# Fitting a minibinder to an archaeal response regulator

The surface covered by this binder was built from a target helix bearing charged and aromatic side chains, together with a nearby loop leading into another helix. The target was a two-component system response regulator from a Thermoplasmatota archaeon, possibly just one domain of it. The 94-residue minibinder met it with its third and fourth helices.

Target sequence: MKKIIAVDDELDLLFTIKKVIEYSNDDYKVTTIDSGKKLFQQLKKETPDLILLDIMMPVENGWEIHKKIKSTPEWSRIPIIFISSVVDDTSKRTAREMGDDYLEKPFTFDDLNTKIKNVLNKIK

Starting binder: MSIVEELKEKLKKLVEKLKKGEITLEEVLEQLEEIYEEFEGFKEKLEDFLYVFAELYQDVMSIDLSEKEKKQFGKKFLKIMREFRKEIEEIENQ

Co-folded model of the target and the binder:
């Protein structure tokens, strides 16, 4: 069972992502989280195999969350796929240099599933 | 033909017409709301319907639409997913 955390403030998108991922692969379990605070509470309980992280959230943006994860030794090796409506070349380069990936909105569920599978197959 | 297959056929016909240019994206959006309302009463099948709508999303996003059209469709799709979420969560919480 691969454990995925999806973090986004759009509850309808989180719901959809969970349903689509779990339907496409019964070995995946998605926990949906709508804030940075709840994410860090969850990380203290259990380390996931992957985090899907929205960059643009109202209280704490995804780059700030990413920095905190990567600066925390217990969490620094968790792969992250960023989800964003706005992706510039510097952000793309930064994500690739840290071994992370990105997915630009609007995205297809096939692209999402492909990126997830690629990341999780590397961890085996 | 099951009710889930009936929904799937209705949505596939919409996608085919959109691909051929026989209807506009705006006409698709209007018909999606009508179709959702027609099927939402079958509470036992809501999760199956959700996955049929997810297939529709993938099909429409594969069409050569403008970025504006893709964002417009995505906004409507998430609105429909919100209705699915509300209904499914209400059932699960009860």
């Amino acid at each position: 069972m691969k454990k995925i955390i999806a973090v986004d403030d759009e509850l309808d998108l989180l719901f959809t992502i969970k349903k689509v991922i779990e339907y496409s692969n019964d070995d995946y379990k998605v926990t949906t989280i709508d804030s940075g605070k709840k994410l860090f509470q969850q990380l203290k309980k259990e380390t996931p195999d992957l985090i899907l992280l929205d960059i643009m959230m109202p209280v704490e943006n995804g780059w700030e969350i990413h920095k905190k994860i990567k600066s925390t030794p217990e969490w620094s090796r968790i792969p992250i796929i960023f989800i964003s409506s706005v992706v510039d070349d510097t952000s793309k380069r930064t994500a690739r240099e840290m071994g992370d990936d990105y997915l630009e909105k609007p995205f297809t569920f096939d692209d999402l599933n492909t990126k997830i599978k690629n990341v999780l197959n590397k961890i085996k | 033909m099951s009710i889930v297959e009936e929904l799937k056929e209705k949505l596939k016909k919409l996608v085919e017409k959109l691909k051929k240019g026989e209807i506009t994206l705006e006409e698709v959006l209007e018909q999606l709301e009508e179709i959702y309302e027609e099927f939402e009463g079958f509470k036992e099948k809501l999760e199956d319907f959700l996955y049929v709508f997810a297939e529709l999303y993938q099909d429409v996003m594969s069409i050569d639409l403008s970025e504006k059209e893709k964002k417009q469709f995505g906004k409507k799709f998430l609105k429909i997913m919100r209705e699915f979420r509300k209904e499914i969560e209400e059932i699960e919480n009860q």

All structures and binding effects here were computed, and none was measured. Each design was made from, and compared with, the best one up to that point, called the working design.

## The third helix against target F107 and F109

The first design combined Y to F at position 57 with E to Q at position 92. Binder Y57 had rested against target F107 and F109 and hydrogen-bonded to the F107 backbone, while E92 had no lasting contact. Predicted affinity fell sharply, and the complex could not be modelled reliably. Losing the tyrosine hydroxyl may have mattered, but neither replacement was tried alone.

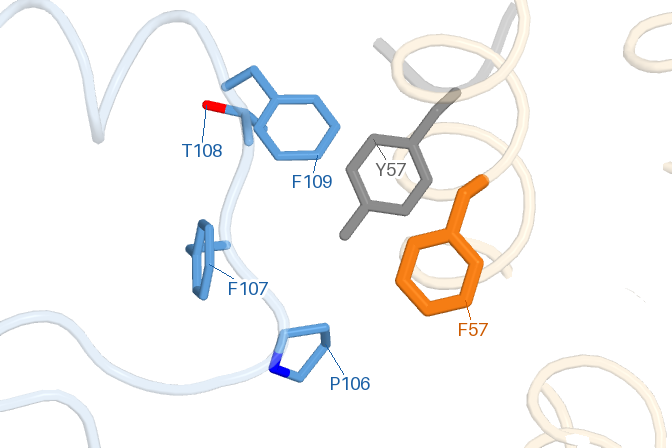
Y to F at position 57 near target F107 and F109, with the old side chain in gray, the new one in orange and target residues in blue. Dashes in these pictures mark polar contacts in a single prediction; the text counts only contacts that most of the models share.

Next came A to S at position 54, which lay against target F109, and N to A at position 93, away from the contacts. Predicted recognition of the target was much poorer. No dependable binding arrangement emerged, leaving the cause unclear.

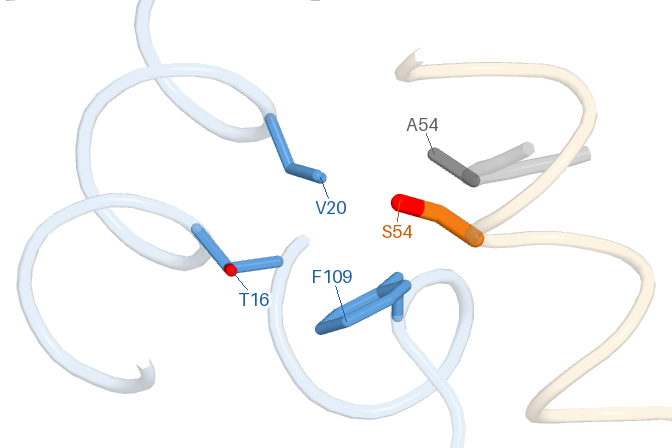
A to S at position 54, with target T16, V20 and F109.

## The target aspartates, D12 and D110

R to H at position 82 was paired with R to W at position 85. Both arginines had formed salt bridges with target D12, and R85 also touched F15. The pair was unfavorable for predicted binding. The binder's placement became uncertain, plausibly because neither new side chain offered the aspartate a dependable positive charge.

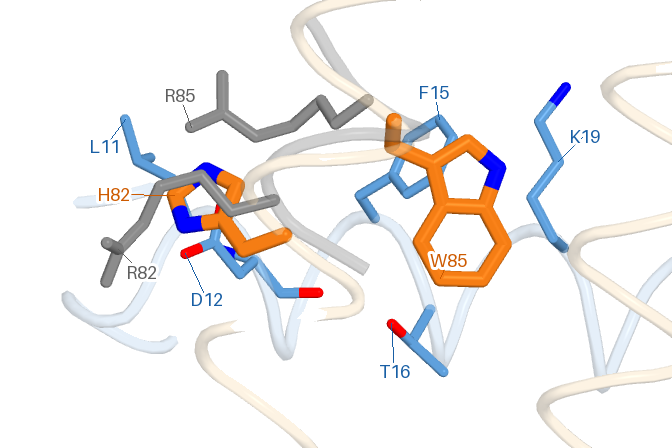
R to H at position 82 and R to W at position 85, overlaid on the earlier design's pose near target D12 and F15.

Binder Q58 had touched target D110 and hydrogen-bonded to its backbone. With Q to W at position 58, the target was predicted to find the binder a much looser partner. No trustworthy complex was obtained; the large indole ring probably suited this polar spot poorly.

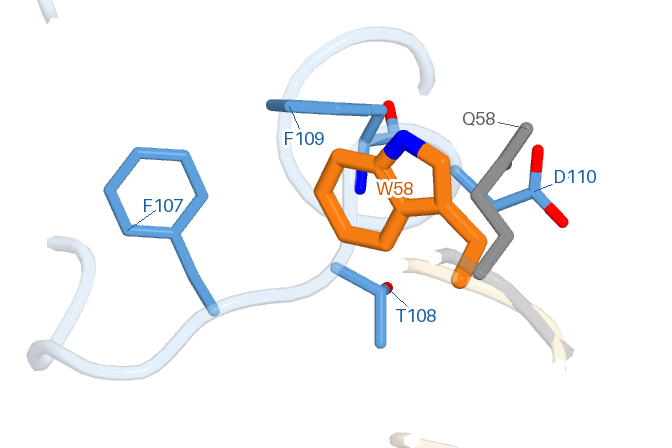
Q to W at position 58, overlaid on the earlier design's pose near target T108, F109 and D110.

At the same site beside target D110, the following design tried Q to N at position 58. Predicted affinity rose greatly, and this became the working design. N58 nestled against target T108, F109 and D110, hydrogen-bonding to the F109 backbone and to D110. One methylene shorter, it apparently held its amide at a better distance. Elsewhere, binder D48 gained a hydrogen bond to target Y23, binder Y51 moved from target K19 to V20, and binder I88 reached target F15.

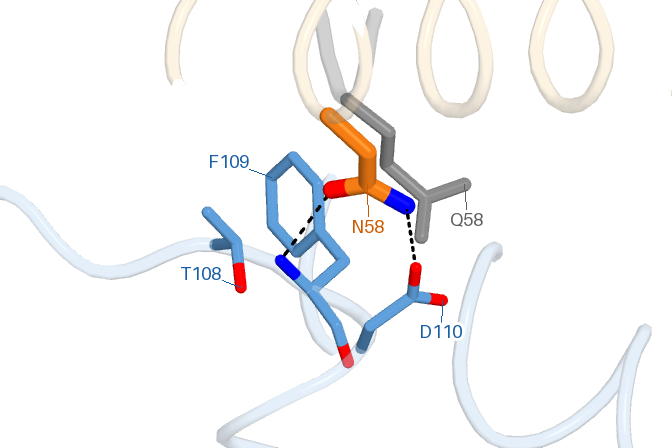
Q to N at position 58, with target T108, F109 and D110.

## The helix bearing target F15, K19 and Y23

One design joined L to W at position 50 with M to Q at position 61. Binder L50 had leaned on target F15 and K19, and M61 had been near P106. Predicted recognition was far poorer, with no reliable placement. Crowding at 50, added polarity at 61, or both could have been responsible.

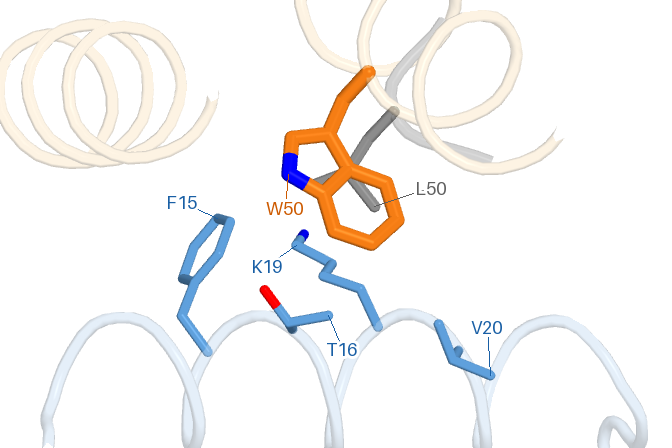
L to W at position 50, with target F15, T16, K19 and V20.

Another combined L to I at position 50 with I to V at position 88, where both old residues touched target F15. This was favorable for predicted binding, and both replacements entered the working design. I50 still met target F15 and K19, and V88 still met F15. Binder F84 joined them at that ring, while a salt bridge from binder E92 to target K19 disappeared. The compact, branched side chains may have fitted around F15 more neatly, though their contributions could not be separated.

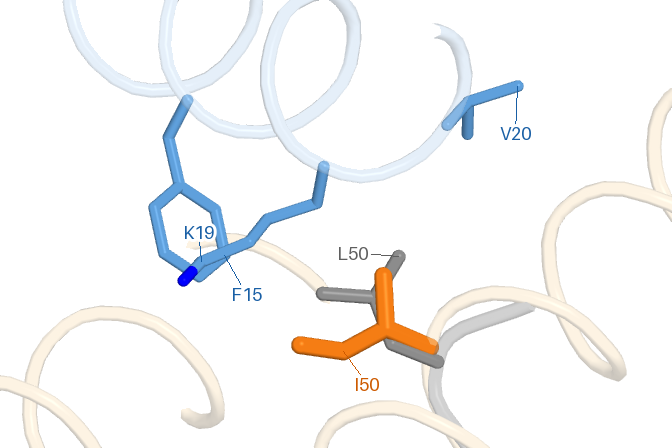
L to I at position 50, with target F15, K19 and V20.

Binder E47 had formed a salt bridge with target K19, as R85 had with D12. Given E to Y at position 47 and R to K at position 85, the binder was expected to be a looser partner. K85 preserved its bridge, but Y47 merely lay against K19, which paired with binder E92 instead. Binder F84 also left target F15. The missing charge at 47 was a plausible cause.

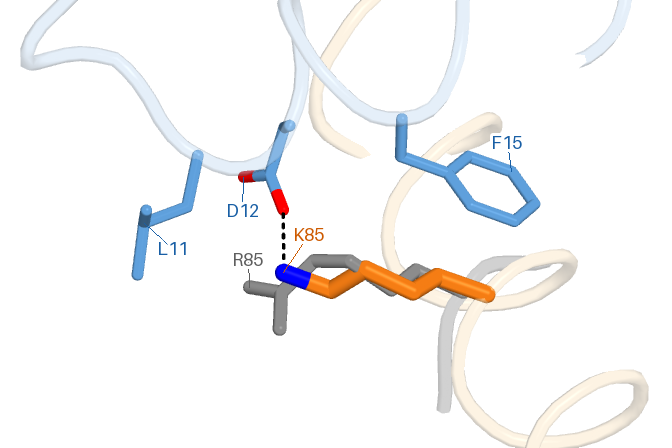
R to K at position 85, with target L11, D12 and F15.

N to H at position 58 and R to Y at position 85 altered the hydrogen bonds around target F109 and D110 and the salt bridge to D12 together. Predicted affinity dropped steeply, and the binder could not be placed with confidence. Rings had replaced an amide and a positive charge, and either loss might have been costly.

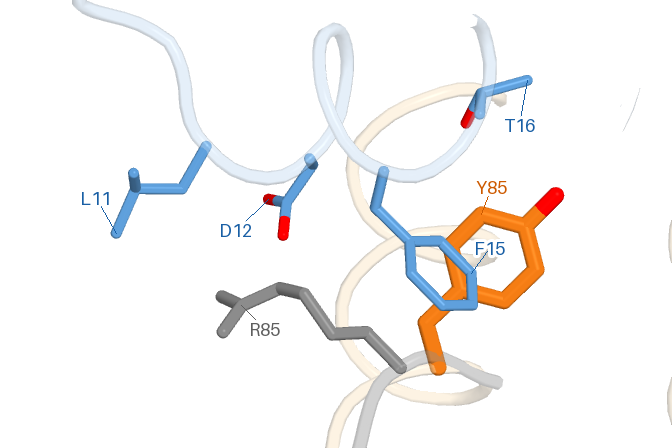
R to Y at position 85, overlaid on the earlier design's pose near target D12 and F15.

R to K at position 85, the partner of target D12 and F15, was then tried alone. Predicted recognition was intact, and the working design kept its arginine. Lysine maintained both contacts, although binder F84 again left F15. Either positive side chain seemed adequate, which pointed to Y47 as the trouble in the earlier pair.

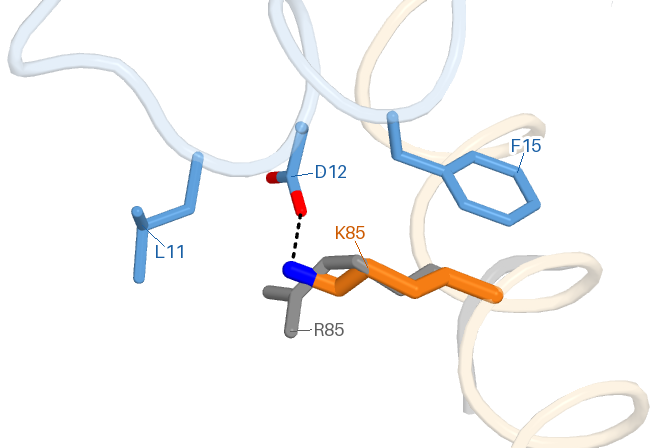
R to K at position 85 as a single replacement, with target L11, D12 and F15.

D to P at position 48 changed the residue hydrogen-bonded to target Y23. It was unfavorable for predicted binding. P48 made no persistent contact, and new ones from binder Y51 to target K19 and binder R85 to target L11 evidently did not compensate. Proline's side chain could not supply the hydrogen bond and may also have strained the helix.

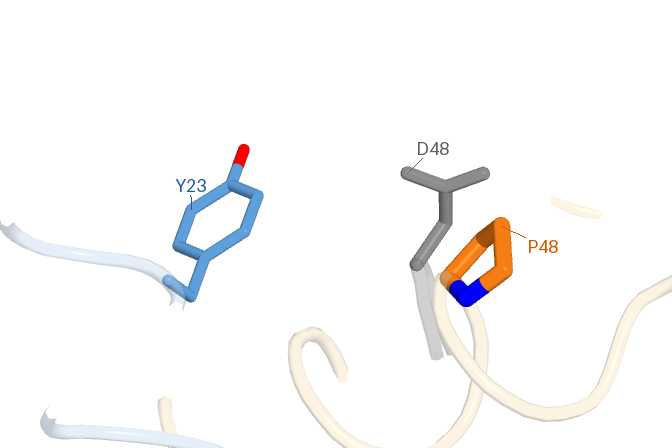
D to P at position 48, with target Y23.

## Around the target's P106 loop

By now binder M61 only grazed target P106 and T108, and E67 had no regular contact. With M to L at position 61 and E to Q at position 67, the target was predicted to find a tighter partner, and both replacements were kept. L61 settled against target P106, F107 and T108, while Q67 just brushed P106. Binder K71 reached P106 and V88 reached K19, as binder F77 and M81 withdrew from the target. Leucine's closer fit to the loop was a likely explanation, though it was never tested alone.

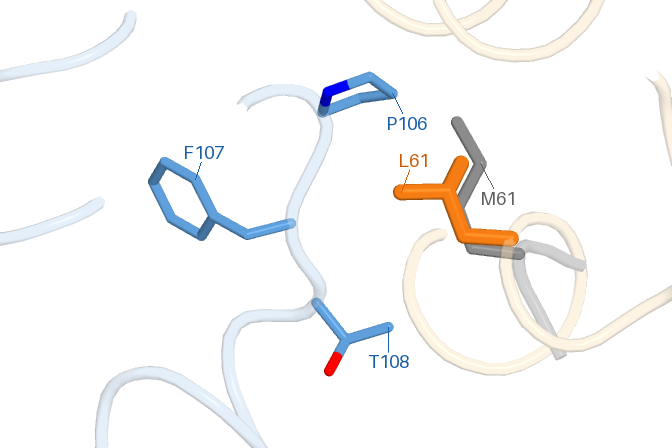
M to L at position 61, with target P106, F107 and T108.

A to S at position 54, against target F109, returned as a single replacement. Predicted affinity was neither raised nor lowered, and alanine stayed. Serine, nearly as small, kept the F109 contact. The earlier loss may therefore have involved A93 or the different starting interface.

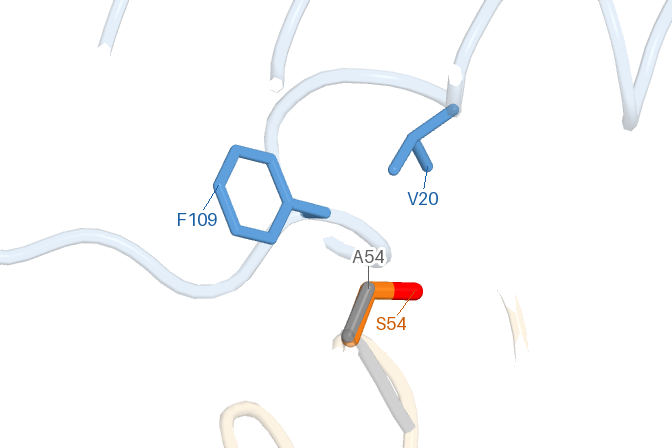
A to S at position 54, with target V20 and F109.

The next design carried S to N at position 62, which skimmed target T108, and I to V at position 80, which lacked a stable contact. Predicted recognition was about the same, so neither was adopted. N62 still only skimmed T108 and V80 stayed clear, suggesting both were peripheral.

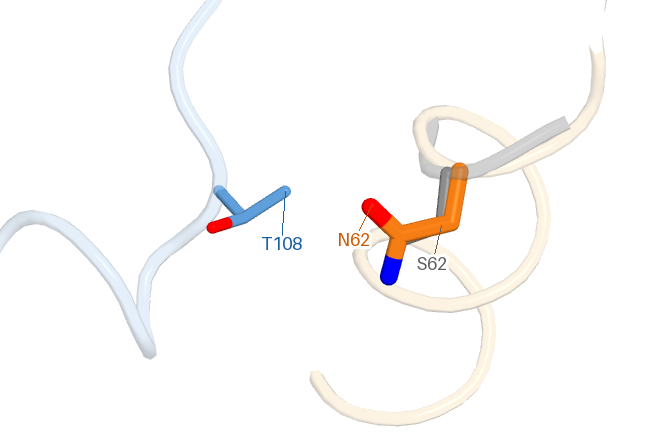
S to N at position 62, with target T108.

A to S at position 54, beside target F109, was also combined with E to K at position 55, previously without a steady partner. The pair was neutral for predicted binding and was set aside. S54 touched target V20 as well as F109, K55 formed a salt bridge with D110, and binder V88 left target K19. An exposed salt bridge competes with water, which may explain the lack of gain.

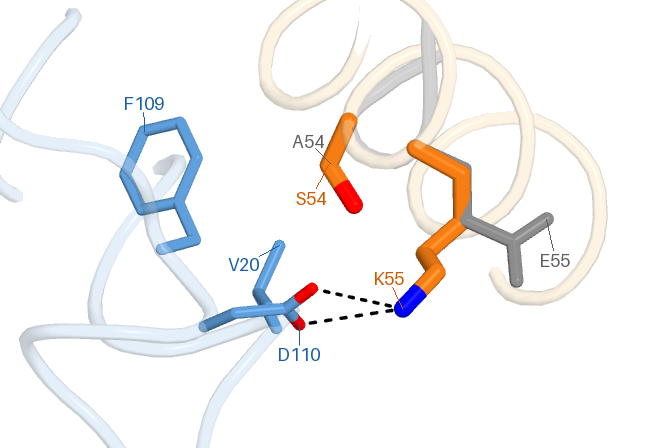
A to S at position 54 and E to K at position 55, with target V20, F109 and D110.

With E to K at position 55 and S to N at position 62, one site out of contact and the other grazing target T108, the binder was predicted to be an essentially unchanged partner. Neither was retained. N62 remained marginal and K55 found no lasting contact, so its bridge to target D110 seemed easily lost.

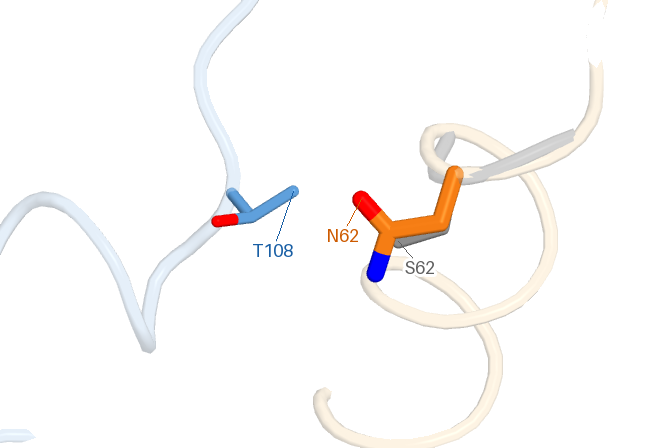
S to N at position 62, with target T108.

## The third helix along target K19 and Y23

I to F at position 50 changed the side chain lying against target F15 and K19. Predicted affinity was greatly lowered. F50 spread onto target T16 and V20 too, and new contacts included hydrogen bonds from binder Y51 and Y57 to the backbones of target K19 and F107, respectively. However, binder D48 lost target Y23 and Y51 lost V20. The ring probably forced a poorer fit, consistent with the tryptophan design.

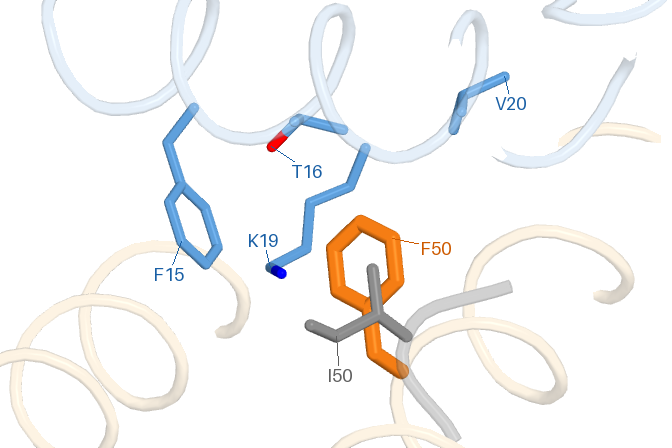
I to F at position 50, with target F15, T16, K19 and V20.

Another design paired E to K at position 55 with G to S at position 74, neither of which had consistently touched the target. Predicted recognition held level, and the working design stood. K55 again had no partner and S74 only brushed target P106, apparently too little to matter.

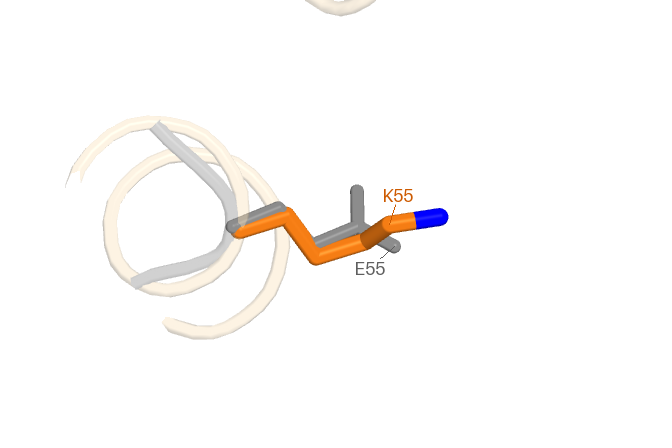
E to K at position 55, with no target residue near enough to be drawn.

E to D at position 47 and D to P at position 48 changed the salt bridge partner of target K19 and the hydrogen bond partner of Y23. Together they were unfavorable for predicted binding. D47 kept the bridge and both new residues touched Y23, but the hydrogen bond was gone. Binder F77 and M81 regained the target, while K71 and V88 lost target P106 and K19, respectively. Proline was the likelier cause, since it had lowered predicted affinity alone.

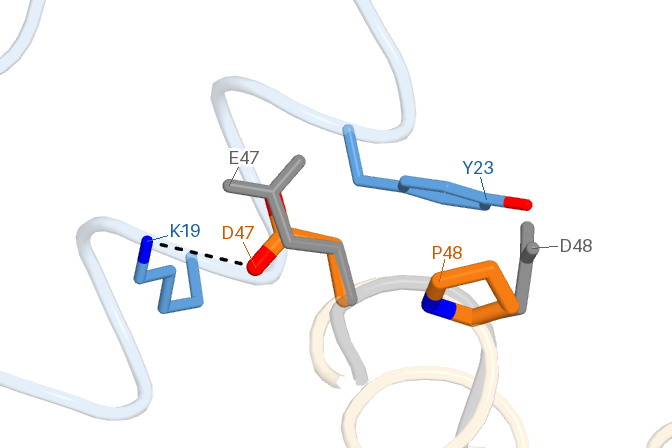
E to D at position 47 and D to P at position 48, with target K19 and Y23.

## The whole interface

The best design carried I50, N58, L61, Q67 and V88. Its predicted binding was far better than that of the starting binder, and its interface was modelled with confidence.

Final binder: MSIVEELKEKLKKLVEKLKKGEITLEEVLEQLEEIYEEFEGFKEKLEDFIYVFAELYNDVLSIDLSQKEKKQFGKKFLKIMREFRKEVEEIENQ

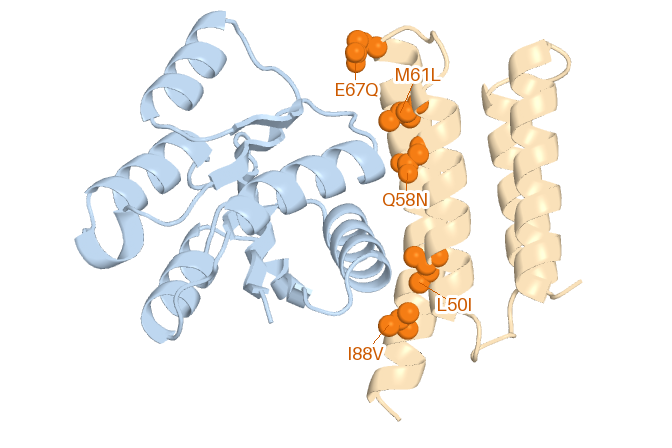
The final complex, with the target in pale blue, the binder in pale orange and side chains that differ from the start as orange spheres.

The predictions most clearly favored asparagine at binder position 58, a short amide hydrogen-bonding to target F109 and D110. They also favored aliphatic side chains at 50 and 88 around target F15 and at 61 against the P106 loop, although those gains came in pairs. Small A54 or S54 suited target F109, with Y57 alongside, while positions 55, 62, 74 and 80 offered no evident gain.

Among the charged residues, the predictions favored an acid at binder 47 for target K19, D48 for target Y23, and positive side chains facing target D12: arginine at 82 and either arginine or lysine at 85. They argued against bulky rings at 50 or 58, proline at 48, and combinations that gave up those charge pairs.